The target is the tRNA threonylcarbamoyladenosine biosynthesis protein TsaE from the Parcubacteria group.

Target sequence: MKIYHSFSSEDTKVLGGALARALLREKRRRAHATVLALAGELGSGKTTFVQGFFRALGVRARAASPTFILMRRTPLRGKKFRKVFHIDAYRTKRPEDFVALGIREVFADPGNLVLIEWADKIKNILPPRAIRLSFAHKKDPDERKIVIRDHA

Starting minibinder sequence: EEEEEILEEVEEIYEELADIKGVQDNADYFEKVLNEYLKNNKGKKPKRDELQDILFFLFAMIELLKDKDVDDEIYKRLEKIIDKLDELIEKRQ

Predicted starting complex, target first:
């Protein structure tokens, strides 16, 4: 379990980018997708973290969460990861909707990076080895606490 | 030992980054955290997790330097330190 503090949106983006770099350099071979499950209140920094993560991957496509389309796929030029998926479960009432979109096939491919905002809403279909990120507000209105749990 | 040499290189590049204009405002938090880890590991053999924490903050430093007017030598030194730290982490355990 790792705990980080952020005092600005730029700090949160930097932490997102740092995690992306760490995953790109990780020597461990995963048999499935690398899944990041982001949980936290509205405005707690999840989307900002994802923006920093994408910035480090060289992904300049859409900065906004794919709230209405549920899932966005972006190809990557790297050797380790071929695609990154950005998923927003905020509006979901039925986790089965993601199954219908093929999320299990996405989870099965070790060439995939998957970032899931509001992942607690689809907890029952998350892979057991998902990296879990919790975002919380602190007393300082600009401060966020980010907890990262990697069970793999 | 090789481990102490790597940690000294981390300290040296931190000192150089502190002199770079446009880095200070965004770096203060991460520089404090990195210095705290370096202080806690000085004279000690850090655990694998502690080395991974140092590595993570070096990645944060690279991200912080993006879009800054920073000499390419700084990036090359950071990547070299990161490579050495990766090797040390792999040997640990």
């Amino acid at each position: 379990m790792k705990i980080y503090h952020s005092f600005s949106s730029e700090d949160t983006k930097v932490l997102g980018g740092a995690l992306a770099r760490a995953l790109l350099r990780e020597k461990r071979r995963r048999a499935h997708a690398t899944v990041l499950a982001l949980a936290g209140e509205l405005g707690s920094g999840k989307t900002t973290f994802v923006q920093g993560f994408f910035r480090a991957l060289g992904v300049r496509a859409r900065a906004a969460s794919p709230t209405f389309i549920l899932m966005r796929r972006t190809p990557l030029r790297g050797k380790k990861f071929r695609k990154v998926f950005h998923i927003d479960a905020y509006r979901t009432k039925r986790p089965e909707d993601f199954v219908a979109l093929g999320i299990r096939e996405v989870f099965a491919d070790p060439g995939n990076l998957v970032l899931i905002e509001w992942a607690d809403k689809i907890k029952n279909i998350l892979p057991p080895r998902a990296i879990r990120l919790s975002f919380a507000h602190k007393k300082d209105p600009d401060e966020r606490k980010i907890v990262i749990r990697d069970h793999a | 030992e090789e481990e102490e040499e790597i940690l000294e290189e981390v300290e040296e590049i931190y000192e150089e980054l502190a002199d770079i204009k446009g880095v200070q405002d965004n770096a203060d938090y991460f520089e404090k955290v990195l210095n705290e880890y370096l202080k806690n590991n000085k004279g000690k053999k850090p655990k694998r997790d502690e080395l991974q924490d140092i590595l993570f903050f070096l990645f944060a430093m690279i991200e912080l330097l993006k879009d800054k007017d920073v000499d390419d030598e700084i990036y090359k030194r950071l990547e070299k330190i990161i490579d050495k730290l990766d090797e040390l982490i792999e040997k640990r355990q």

All structures and binding effects described here come from computation, and none has been measured.

Is binding tighter or looser after p.Phe30Glu in the binder's second helix?

Result: Looser, the prediction says. Phe30 lies against the target's Asp11, Val14 and Leu15. Glutamate keeps the Val14 contact, loses Leu15 and puts a negative charge beside Asp11, while binder Glu63 slips off target Ala56. Charge repulsion and the loss of a hydrophobic ring are the likely costs.

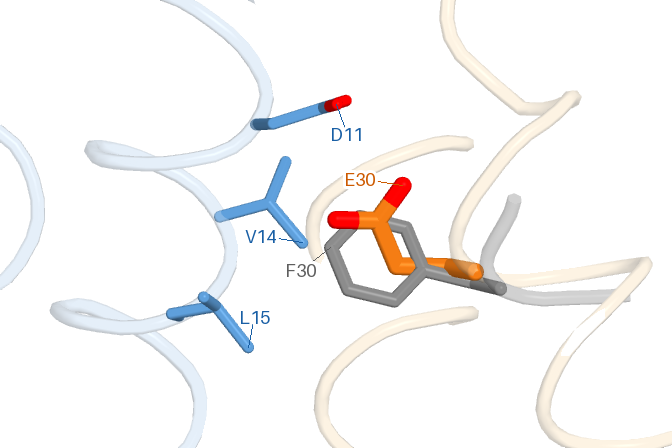
The p.Phe30Glu replacement near target Asp11, Val14 and Leu15, with the old side chain gray, the new one orange and target residues blue. Throughout, dashed lines are the polar contacts of just the one model drawn; the discussion ignores those that don't recur across predictions.

Where does the p.Phe59Asn design, altered in the third helix, land relative to the best design so far?

Result: Far below it in predicted binding. Phe59 covers the target's Ala18, Arg21, Ala22 and Arg25, a helical surface of methyl groups and long arginine stems. With asparagine, no reliable bound arrangement emerges. A small polar side chain probably cannot replace the broad ring there.

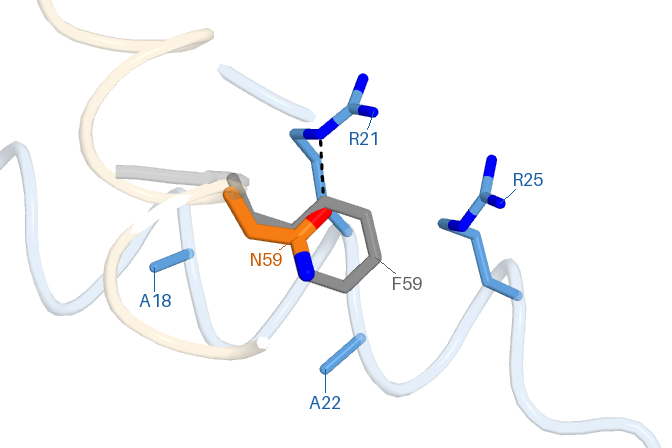
The p.Phe59Asn replacement with target Ala18, Arg21, Ala22 and Arg25.

True or false: p.Lys66Gln, in the third helix, weakens binding to the target.

Result: False; predicted binding barely shifts, and the starting design stays in place. Lys66 hydrogen-bonds to the backbone of target Arg55 but sits near the positive charge of target Arg21. Glutamine only grazes Arg21, shedding both the bond and the repulsion, so the effects may cancel.

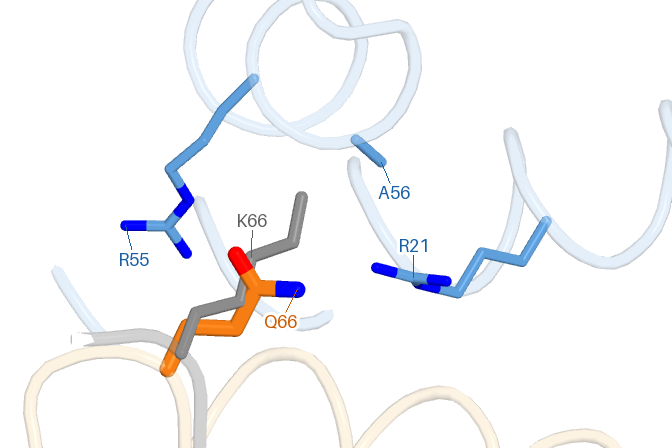
The p.Lys66Gln replacement with target Arg21, Arg55 and Ala56.

Could p.Phe57Tyr, also in the third helix, weaken the interaction with the target?

Result: Unlikely; it is predicted to strengthen it, and this becomes the best design so far. Both rings rest on Tyr4, in a target strand. Elsewhere, binder Asp53 gains a hydrogen bond to Tyr4, Leu64 meets target Glu10, and Lys68 forms a salt bridge with Glu10, while Lys66 loses its bond to the target's Arg55 backbone. The added hydroxyl shows no bond of its own, so the benefit may come from a subtle reseating of the binder. Tyr57 is carried forward.

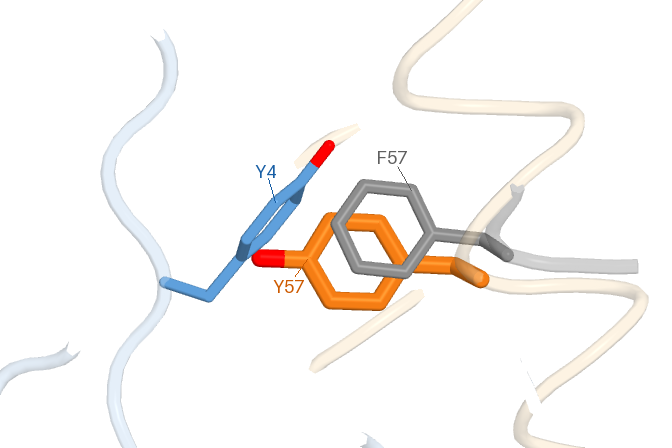
The p.Phe57Tyr replacement beside target Tyr4.

Does p.Asn26Leu, in the second helix, make binding tighter or looser?

Result: Much looser, as modelled. Asn26 hydrogen-bonds to target Asp11, whereas leucine, similar in size but nonpolar, finds no lasting partner. Binder Lys66 regains its bond to the target's Arg55 backbone, but Asp49, Asp53 and Leu64 lose interactions with target Lys2, Tyr4 and Glu10, respectively. The amide's bond seems to help position the wider interface.

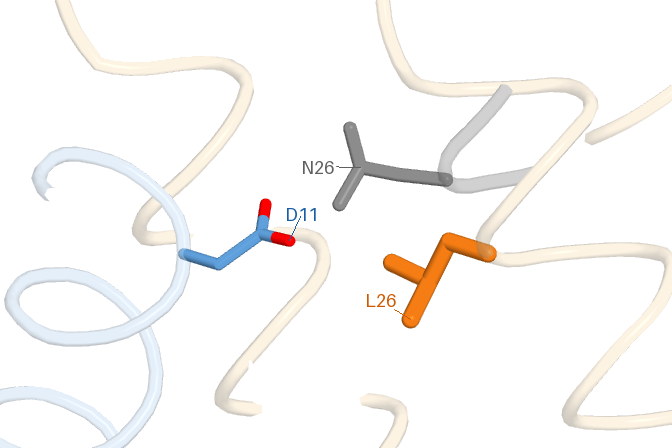
The p.Asn26Leu replacement beside target Asp11.

Where does p.Leu64Phe, in the third helix, leave the binder against the best design so far?

Result: Far below it, by prediction. Leu64 fits against the target's Glu10 and Val14, and phenylalanine retains only Val14. The hydrogen bonds from binder Asn26, Asp49 and Asp53 to target Asp11, Lys2 and Tyr4 also vanish. The larger, rigid ring may push the binder out of alignment.

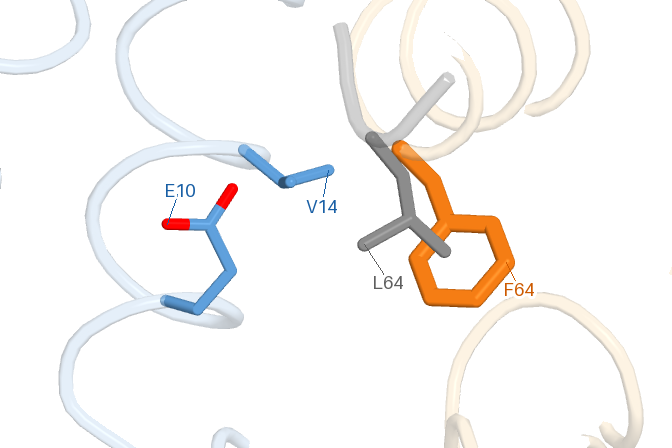
The p.Leu64Phe replacement with target Glu10 and Val14.

True or false: p.Asp49Gln, in the third helix, gives a weaker binder.

Result: True, it is predicted to be much weaker. Asp49 makes a backbone hydrogen bond to target Lys2, while glutamine merely leans on that residue. Farther along the binder, Leu64 and Lys68 lose target Glu10, and Asp67 loses a salt bridge to target Arg55. A backbone bond does not directly require aspartate, but a short, negative side chain may hold this region suitably near the lysine.

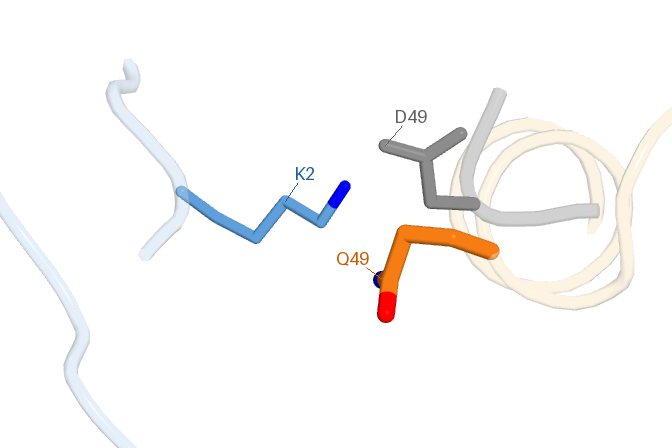
The p.Asp49Gln replacement beside target Lys2.

Could p.Lys66Ile weaken the interaction?

Result: Yes, the model suggests it does. At this stage binder Lys66 shows only an unfavorable closeness to target Arg21. Isoleucine removes that charge and brushes the target's Arg21 and Arg55, but binder Leu64 and Lys68 lose target Glu10, and Asp67 loses its salt bridge to Arg55. Since neutral glutamine is tolerated, the trouble is probably isoleucine's branched, hydrophobic shape near the helix end.

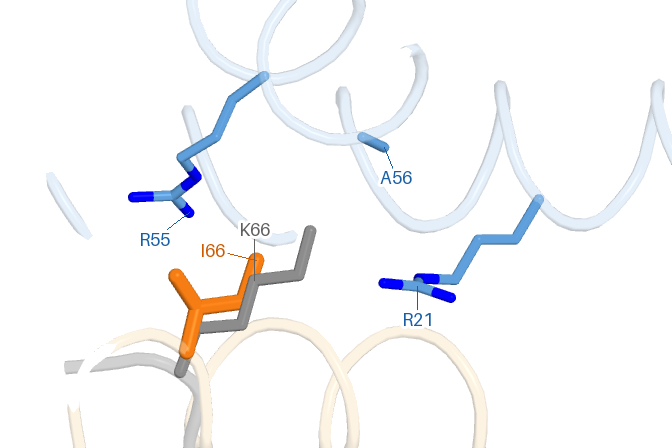
The p.Lys66Ile replacement with target Arg21, Arg55 and Ala56.

Tighter or looser binding after p.Asp83Glu, in the binder's fourth helix?

Result: Looser, according to the computation. Asp83 forms a salt bridge with target Arg25, which glutamate hardly reaches. The charge is unchanged, so the extra methylene group presumably puts the carboxylate in a poorer position. Even a conservative replacement can spoil the geometry of an ion pair.

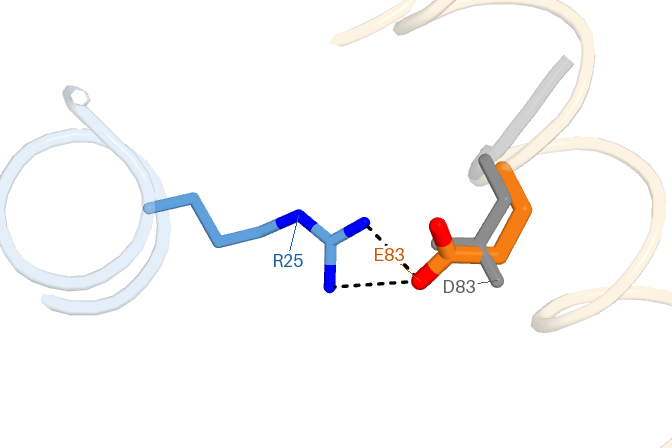
The p.Asp83Glu replacement beside target Arg25.

Where does the p.Phe56Thr design, changed in the third helix, stand relative to the best design so far?

Result: Far below it in the predictions. Phe56 spans Tyr4 on the target's strand and Ala18 and Leu19 on its helix. The threonine design cannot be placed on the target with confidence. Such a short, partly polar side chain would likely leave this hydrophobic site unfilled.

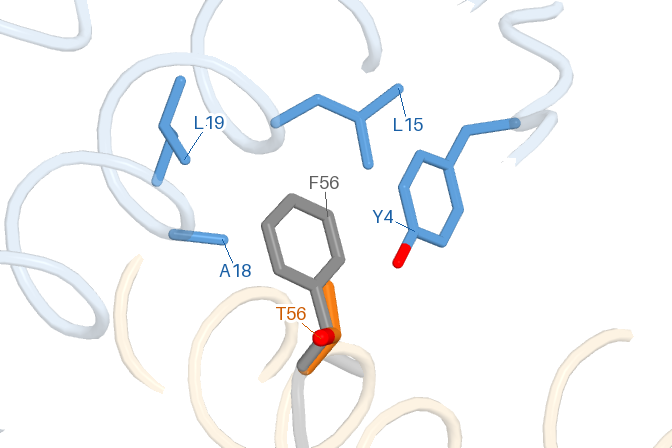
The p.Phe56Thr variant laid onto the earlier design's pose, with target Tyr4, Leu15, Ala18 and Leu19.

True or false: p.Asp49Glu weakens the binder's hold on the target.

Result: True, the computed hold is weaker. Binder Asp49's backbone bond to target Lys2 gives way to a glancing contact. Binder Asp53 loses its bond to target Tyr4, and Leu64 and Lys68 lose target Glu10, although Lys66 recovers its bond to the target's Arg55 backbone. Glutamate costs less than glutamine, suggesting that negative charge helps here but that aspartate's shorter length matters too.

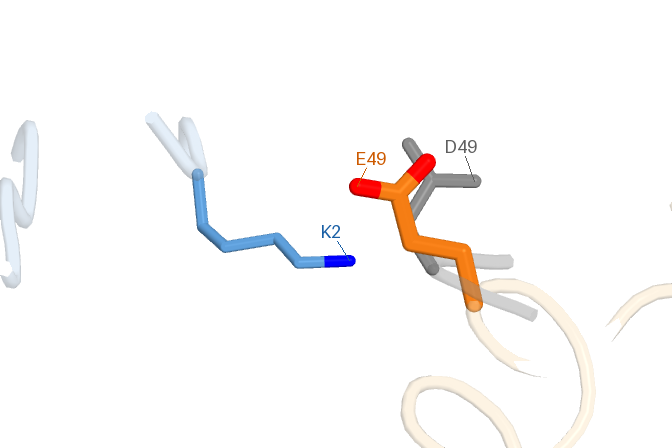
The p.Asp49Glu replacement beside target Lys2.

Could p.Lys66Pro loosen the interaction with the target?

Result: Yes, it is expected to loosen it greatly. Proline removes the positive charge near target Arg21, yet the design has no dependable binding pose. Proline lacks the backbone amide hydrogen that a helix uses, so it may distort the stretch carrying binder Glu63, Leu64 and Asp67. Glutamine, which suits helices, avoids that problem.

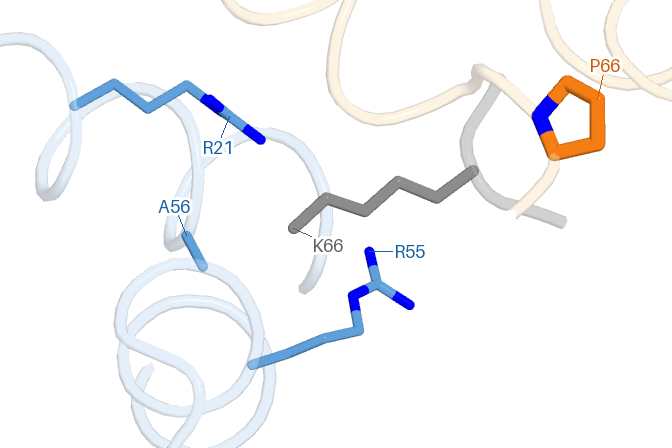
The p.Lys66Pro replacement with target Arg21, Arg55 and Ala56.

Is binding tighter or looser with p.Phe30Tyr in the second helix?

Result: Much tighter, as predicted, making this the best design so far. In the Tyr57 background, Phe30 no longer touches the target consistently, and tyrosine only skims target Val14. The gains appear elsewhere: binder Asp49 adds a salt bridge to target Lys2, Gln52 hydrogen-bonds to Lys2, and Ala60 settles against Val14. Tyrosine's own contact does not explain so large an effect. Unlike glutamate, it keeps an uncharged ring, which may help seat the neighboring helix. Tyr30 is carried forward with Tyr57.

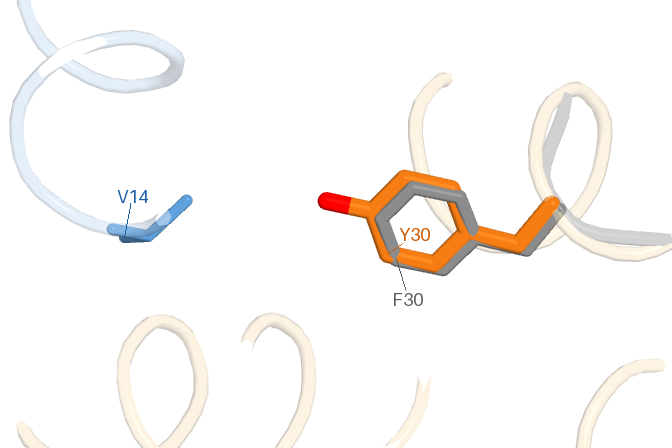
The p.Phe30Tyr replacement near target Val14.

Where does p.Ile82Tyr, in the fourth helix, land relative to the best design so far?

Result: Far below it in modelled binding. Ile82 makes only marginal contact with target Arg25, yet with tyrosine no convincing complex is found. That light contact does not account for the loss. The bulky ring might crowd the interface or disturb packing between the binder's own helices.

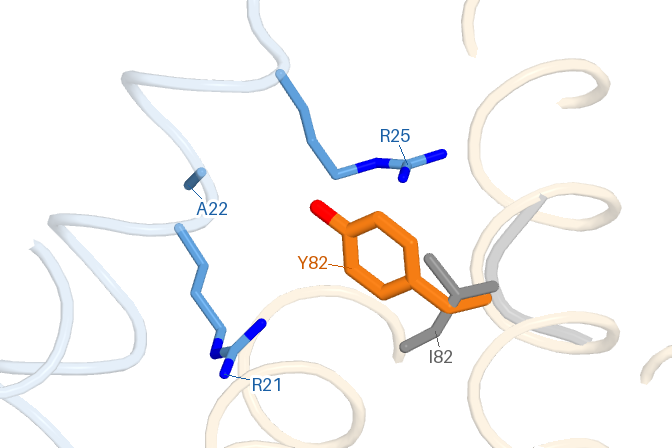
The p.Ile82Tyr variant laid onto the earlier design's pose, with target Arg21, Ala22 and Arg25.

True or false: p.Glu63Lys, in the third helix, makes the binder weaker.

Result: True, and the predicted drop is large. Glu63 nestles against the target's Val14, Gly17, Arg21 and Ala56, forms salt bridges with Arg21 and Arg55, and makes a backbone hydrogen bond to Arg55. With lysine, the bound position becomes uncertain. Reversing the charge probably turns attraction to these arginines into repulsion.

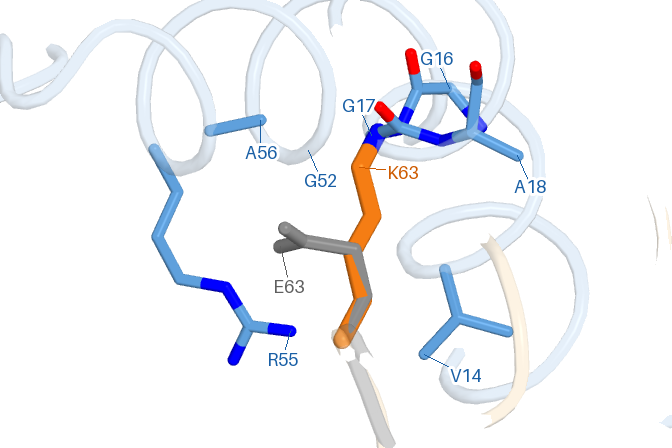
The p.Glu63Lys variant laid onto the earlier design's pose, with target residues including Val14, Gly17, Arg55 and Ala56.

Could p.Asp53Phe, in the third helix, weaken the interaction?

Result: Yes, it likely weakens it severely in the model. Asp53 forms a salt bridge with target Lys2 and a hydrogen bond with target Tyr4. Phenylalanine touches both but can make neither bond, and binder Asp49 and Gln52 also lose their bonds to Lys2. Nonpolar contact seems a poor substitute for this polar network.

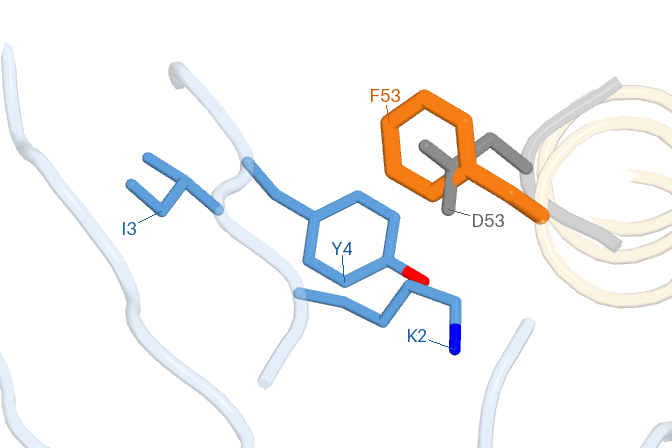
The p.Asp53Phe replacement with target Lys2, Ile3 and Tyr4.

Tighter or looser binding after p.Asp86Ser, in the fourth helix?

Result: Far looser, by prediction. Asp86 pairs with the charge of target Arg25, while serine keeps no stable contact. Binder Ala60 also leaves target Val14, and Glu63 loses its salt bridge and backbone bond to target Arg55. The acid appears to anchor this edge and steady the center of the interface.

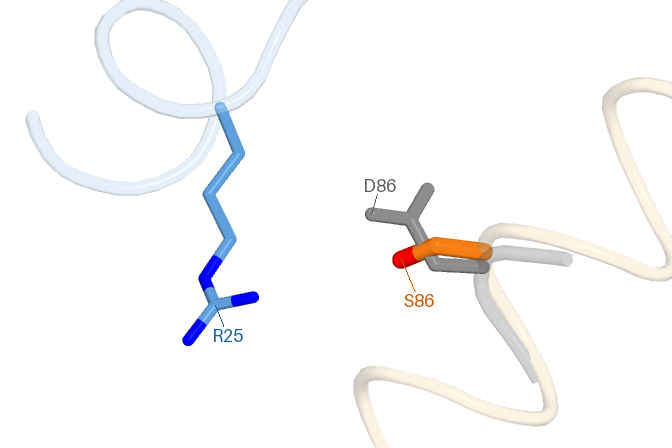
The p.Asp86Ser replacement beside target Arg25.

Where does the p.Asp53Pro design fall relative to the best design so far?

Result: Below it in computed binding. Proline rests on target Lys2 but gives up binder Asp53's salt bridge there and its bond to target Tyr4. Binder Gln52 loses its bond to Lys2, Ala60 leaves target Val14, and Glu63 loses its backbone bond to target Arg55. The missing carboxylate plausibly explains why both replacements here suffer. Proline costs less than phenylalanine, perhaps because its small size spares Asp49's bonds to Lys2.

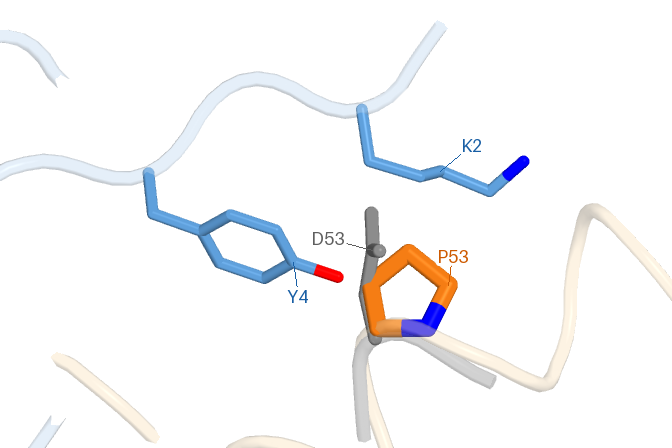
The p.Asp53Pro replacement with target Lys2 and Tyr4.

The best design overall is p.Phe30Tyr/p.Phe57Tyr, which has a confidently modelled interface and is predicted to bind far better than the starting design.

Final minibinder sequence: EEEEEILEEVEEIYEELADIKGVQDNADYYEKVLNEYLKNNKGKKPKRDELQDILFYLFAMIELLKDKDVDDEIYKRLEKIIDKLDELIEKRQ

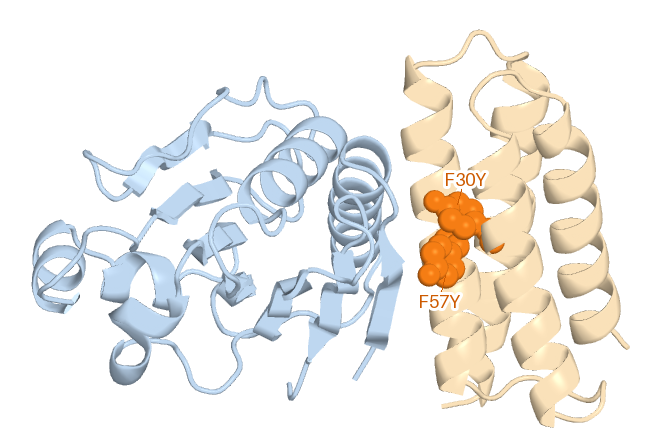
The whole final complex, with the target pale blue, the binder pale orange and the side chains that differ from the start as orange spheres.

What does this target want from a binder?

The predictions favor an aromatic center surrounded by precisely placed acids. Binder Phe56 and Phe59 cover the target's surface around Tyr4, Leu15, Ala18, Leu19 and Ala22, with Leu64 fitting against Glu10 and Val14. Tyrosine is preferred to phenylalanine at binder positions 30 and 57, apparently through its effect on other contacts.

Around that center, binder Asp49 and Asp53 engage target Lys2, Glu63 meets Arg21 and Arg55, and Asp83 and Asp86 hold Arg25. Binder Asn26 supplies a hydrogen bond to target Asp11. Length seems to matter as well as charge, since aspartate outperforms glutamate at binder positions 49 and 83.

The predictions argue against small polar residues at binder positions 56 and 59, large rings at 64 and 82, a nonpolar residue at 26, and negative charge at 30. They also disfavor removing or reversing the charge of the anchoring acids. Binder position 66 accepts lysine or glutamine, but isoleucine and especially proline are best avoided there.